# Side chains at the interface of a nanobody and a NUDIX hydrolase

The target is a NUDIX hydrolase from Alphaproteobacteria.

Target sequence: MVQSQIKPVAAVSVCVVRDGKVLLAKRANKRAFGMWSLPGGHIEYGEPVKTAALRELAEETGVTARIVRLLDCIDVIHKDRSGTVESHYVLTVFGAQWVSGTAIANSDASEVRWVRPEDIDSFAMTPGSGELIKRVVPVLTEI

Starting nanobody, numbered sequentially along the chain: DVQLQASGGGSVQAGGSLRLSCVASQNISIFPVMGWYRQVPGSQRERVALIAGDLISYAGSVEGRFTISRDNAKNSIYLQMNNLKPEDSAVYYCRAIRGRNYWGQGTQVTVSS

All structures here are computer models, and all effects on binding are predicted from them rather than measured.

## CDR3 and the end of the target helix

What happens with I30T/G99L? The binder's I30, in CDR1, has no lasting contact with the target, while G99, in CDR3, makes a backbone-to-backbone hydrogen bond with target A58.

Result: Predicted affinity rises, and this candidate becomes the current lead. L99 keeps that bond, adds one from its backbone to target N106, and nestles against T61, G62, I104 and N106, though binder V33 and R98 lose some packing. T30 remains unengaged, so the likely gain is leucine covering surface that glycine cannot reach, but neither mutation is tested alone.

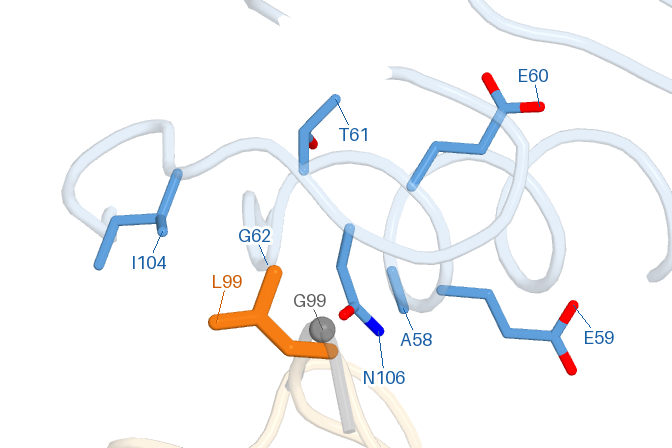
G99L near target A58, T61, G62, I104 and N106, with the old residue gray, the new one orange and the target blue. Dashes in these pictures mark polar contacts in a single prediction; the text counts only contacts that most of the models share.

What does L99S do, putting a small polar side chain where leucine meets target T61, G62, I104 and N106?

Result: Predicted affinity falls steeply, and the binder can no longer be placed reliably. Serine could make the same backbone bonds, which suggests that leucine's nonpolar bulk matters.

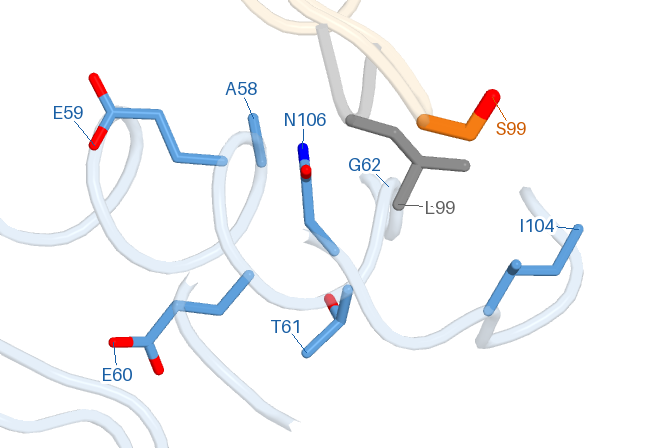
L99S beside target T61, G62, I104 and N106.

## CDR2 and its neighbors along the helix

How does L50F/R98G fare? The binder's L50, in CDR2, only grazes target T51, and its R98 just reaches target A58 and G62.

Result: The pair is predicted to be harmless but no real help, and is not kept. F50 rests on target T51, G98 stays marginal, and the binder's framework R47 gains a salt bridge to target E44. Losses may offset these gains, including binder S57's hydrogen bond to T51 and binder R95's salt bridge to target E59.

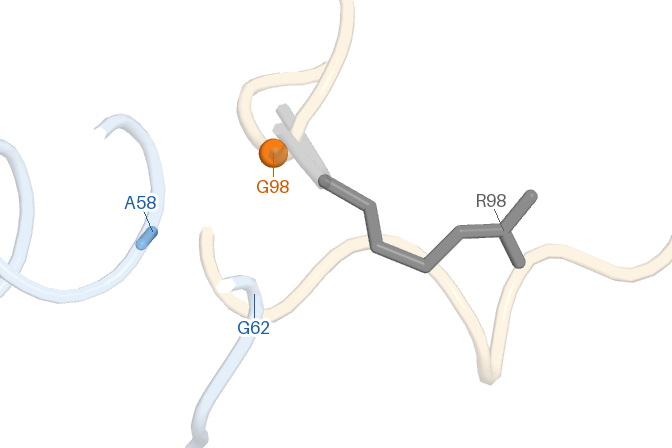
R98G with target A58 and G62.

What follows from L50G/D54K/R95Y? Besides L50's light touch on target T51, this involves two salt bridges: binder D54 to target R66, and binder R95 to target E59.

Result: The combination is predicted to be very harmful, leaving no dependable binding mode. Removing both bridges and setting lysine near an arginine is a plausible cause, though the mutations cannot be separated.

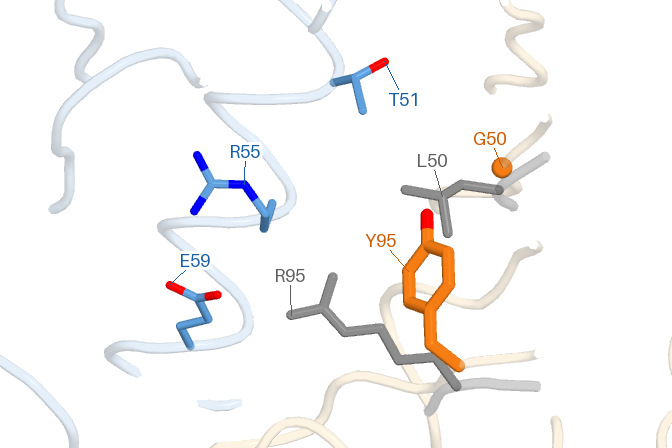
R95Y and L50G with target T51, R55 and E59.

What about F31L/S57L/R100F? Binder S57 hydrogen-bonds to target T51, while F31 and R100 merely brush target T64 and N106, respectively.

Result: Predicted affinity falls a long way, and the docking becomes uncertain. Leucine lacks serine's hydroxyl for bonding to T51, but the other two mutations may contribute.

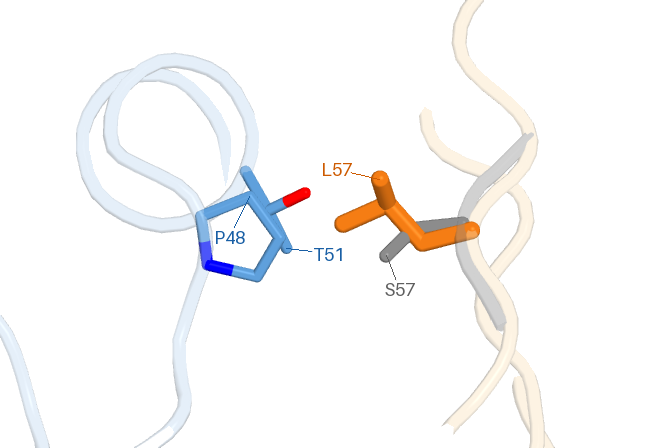
S57L, overlaid on the current lead's pose, with target P48 and T51.

## The three loops around target T51 to T64

How does a charge fare in L99E? The leucine being replaced lies against target T61, G62, I104 and N106.

Result: Glutamate is predicted to be strongly harmful, and no clear pose emerges. Burying a carboxylate on this uncharged patch is probably costly.

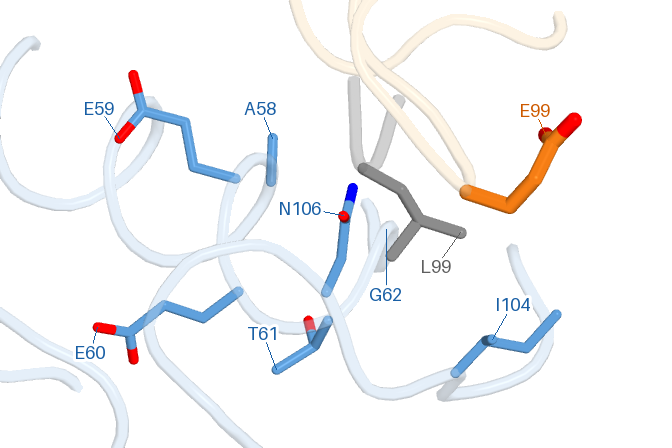
L99E among target T61, G62, I104 and N106.

And S57K, which exchanges the serine bonded to target T51 for a long, positive side chain?

Result: Predicted affinity falls sharply, with no trustworthy placement. This single mutation shows that position 57 is sensitive, perhaps because a short hydroxyl fits where longer side chains do not.

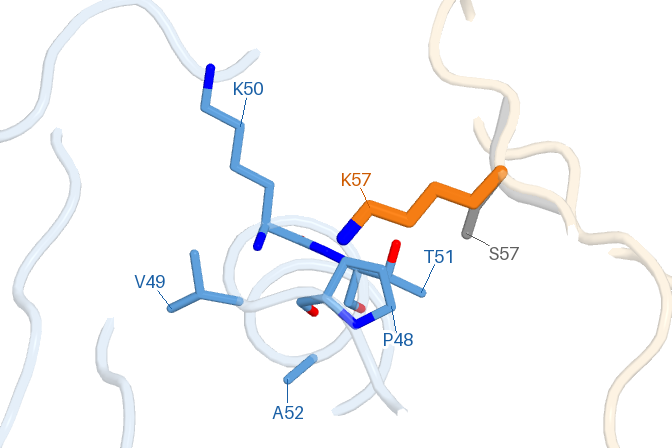
S57K, overlaid on the current lead's pose, with target P48, K50 and T51.

What comes of I97L/N101I? Binder I97 lies across R55, A58 and E59 of the target helix, and N101 sits at the fringe of E59.

Result: The pair is predicted to be severely harmful, and the complex is poorly defined. Isoleucine's branching may suit the helix, or a polar residue may be preferable beside E59.

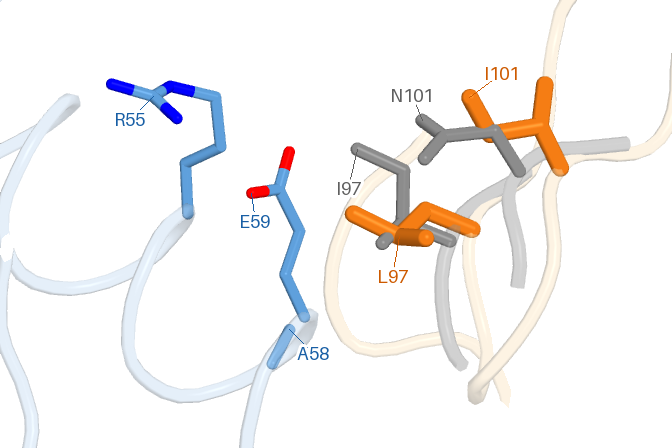
I97L/N101I facing target R55, A58 and E59.

What does P32T change? This CDR1 proline presses against target A58, G62, V63 and T64.

Result: There is a large fall in predicted affinity, and no settled pose. Proline's ring probably both fits this surface and stiffens the binder's loop in a way threonine cannot.

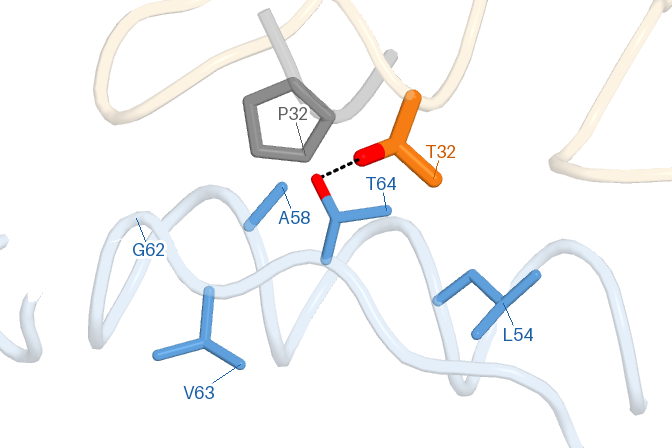
P32T with target A58, G62, V63 and T64.

Where does L99F/N101K take us? An aromatic ring replaces the leucine next to target I104 and N106, and lysine replaces the asparagine skimming target E59.

Result: Predicted affinity falls heavily, and the binder's position is unresolved. Phenylalanine may be too bulky, although the lysine could share responsibility.

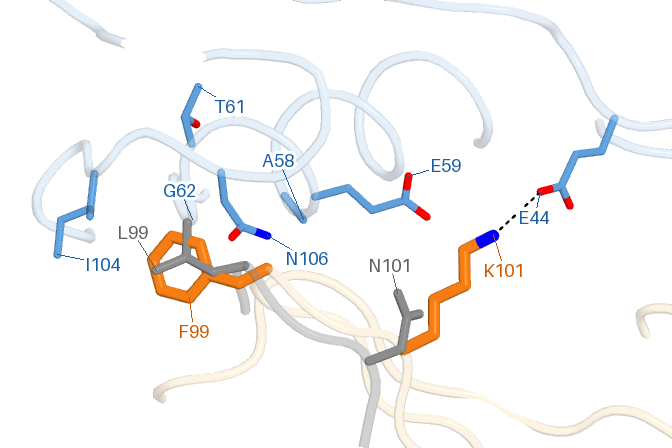
L99F/N101K near target E59, T61, I104 and N106.

## Around target L54 and G62

What do you expect from A52L/L55E/R98H? Binder A52 contacts target L54, binder L55 leans on target K50 and L54, and R98 lightly touches target A58 and G62.

Result: The trio is predicted to be helpful and becomes the current lead. L52 spans target T51 and L54, and H98 settles against G62. E55 keeps only a faint contact with L54, and binder R47 loses its hydrogen bond to target G46. Added packing at 52 and 98 may outweigh these losses.

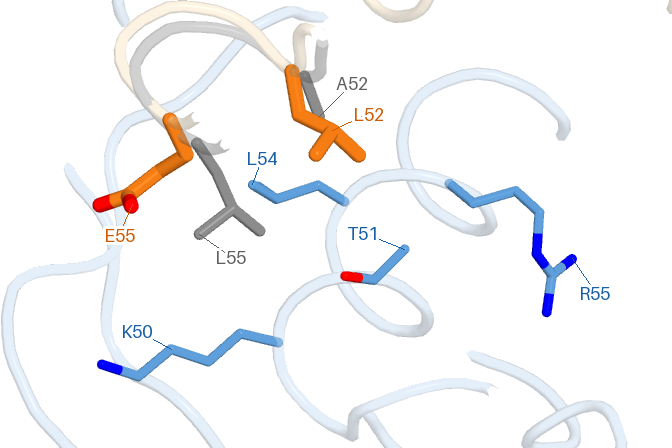
A52L and L55E with target K50, T51, L54 and R55.

How about P32G/L99F? Both existing residues contact target G62, with the proline also reaching V63 and T64, and the leucine I104 and N106.

Result: Predicted affinity falls far below the current lead's, without a convincing pose. A looser CDR1 and a crowded position 99 are both possible causes.

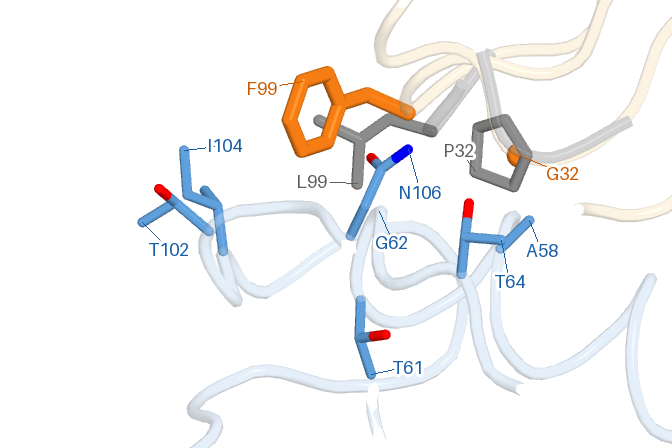
P32G/L99F around target G62, T64, I104 and N106.

What is the effect of F31L/L52Y/L99R? Binder F31 has no steady partner, L52 covers target T51 and L54, and L99 occupies the patch by target I104.

Result: These mutations are predicted to be highly harmful, and no reliable complex forms. Arginine may share glutamate's difficulty on an uncharged patch, and tyrosine may crowd the helix, but neither is isolated.

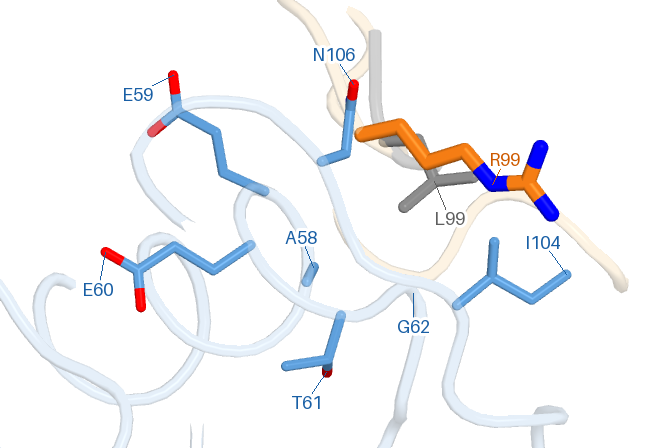
L99R beside target T61, G62, I104 and N106.

## CDR2 between the target's strand and helix

What happens when G53T gives a side chain to a binder glycine that only skims target T64?

Result: Predicted affinity falls. Yet T53 contacts target T64, A65 and R66 and hydrogen-bonds to the A65 backbone, and new polar contacts appear elsewhere. Binder P32 does lose its contact with target G62, but the contacts alone do not explain the outcome.

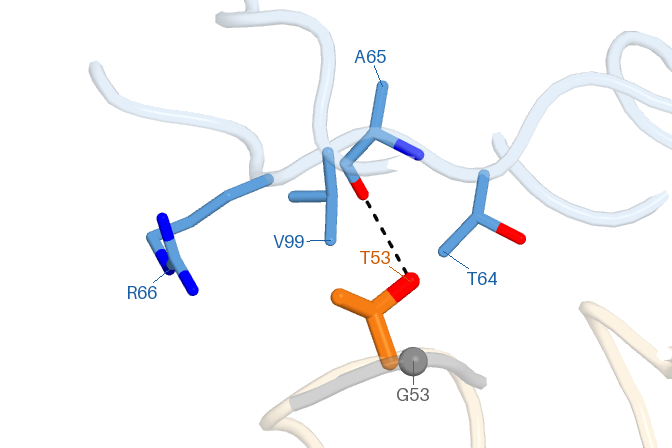
G53T with target T64, A65 and R66.

What of V33A/D54G/L99A? Binder V33 grazes the target helix, D54 pairs with target R66, and L99 sits against target T61, G62, I104 and N106.

Result: Shrinking all three is predicted to be very harmful, and the pose is left in doubt. Losing both the salt bridge and leucine's packing is the likely reason.

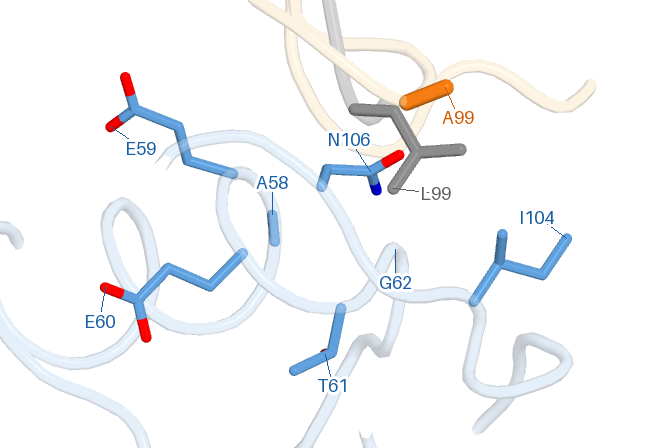
L99A near target T61, G62, I104 and N106.

What does E55L do, restoring the starting leucine where glutamate just reaches target L54?

Result: Predicted affinity rises, giving a new current lead. Binder L55 again lies against target K50 and L54, whose hydrocarbon portions probably suit leucine better. This suggests that L55E was a cost carried by its two companions.

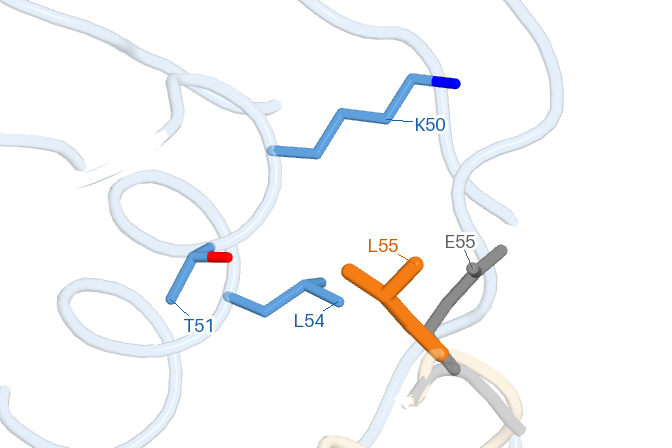
E55L with target K50, T51 and L54.

## The whole interface

That candidate is the best overall, carrying I30T/A52L/R98H/G99L. Its predicted affinity is far above the starting design's, and its interface is modelled with confidence.

Final sequence: DVQLQASGGGSVQAGGSLRLSCVASQNISTFPVMGWYRQVPGSQRERVALILGDLISYAGSVEGRFTISRDNAKNSIYLQMNNLKPEDSAVYYCRAIHLRNYWGQGTQVTVSS

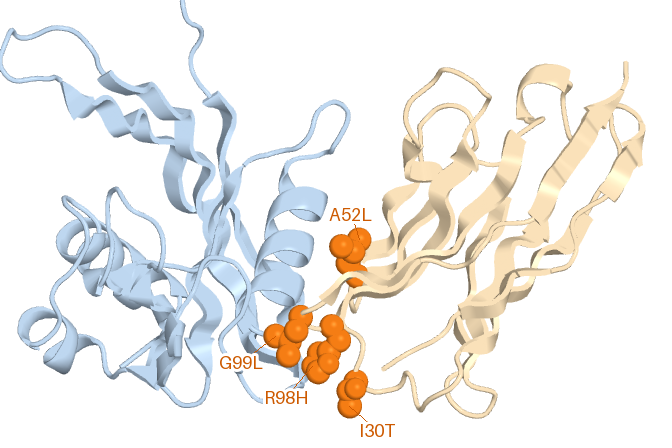
The final complex, with the target pale blue, the binder pale orange and side chains that differ from the start as orange spheres.

The predictions favor medium-sized nonpolar side chains on two target patches: binder L99 against T61, G62, I104 and N106, and binder L52 and L55 around target L54. They also favor proline at binder position 32 and a small hydrogen-bonding serine at 57. Support for L52, I97 and H98 comes only from combined mutations. The same holds for the salt bridges from binder D54 to target R66 and from binder R95 to target E59, and one candidate loses the latter at no net cost.

The predictions argue against small polar or charged residues at 99, glutamate at 55, lysine at 57, and threonine at 32 or in place of glycine at 53. Less certainly, they also discourage aromatic rings at 52 and 99.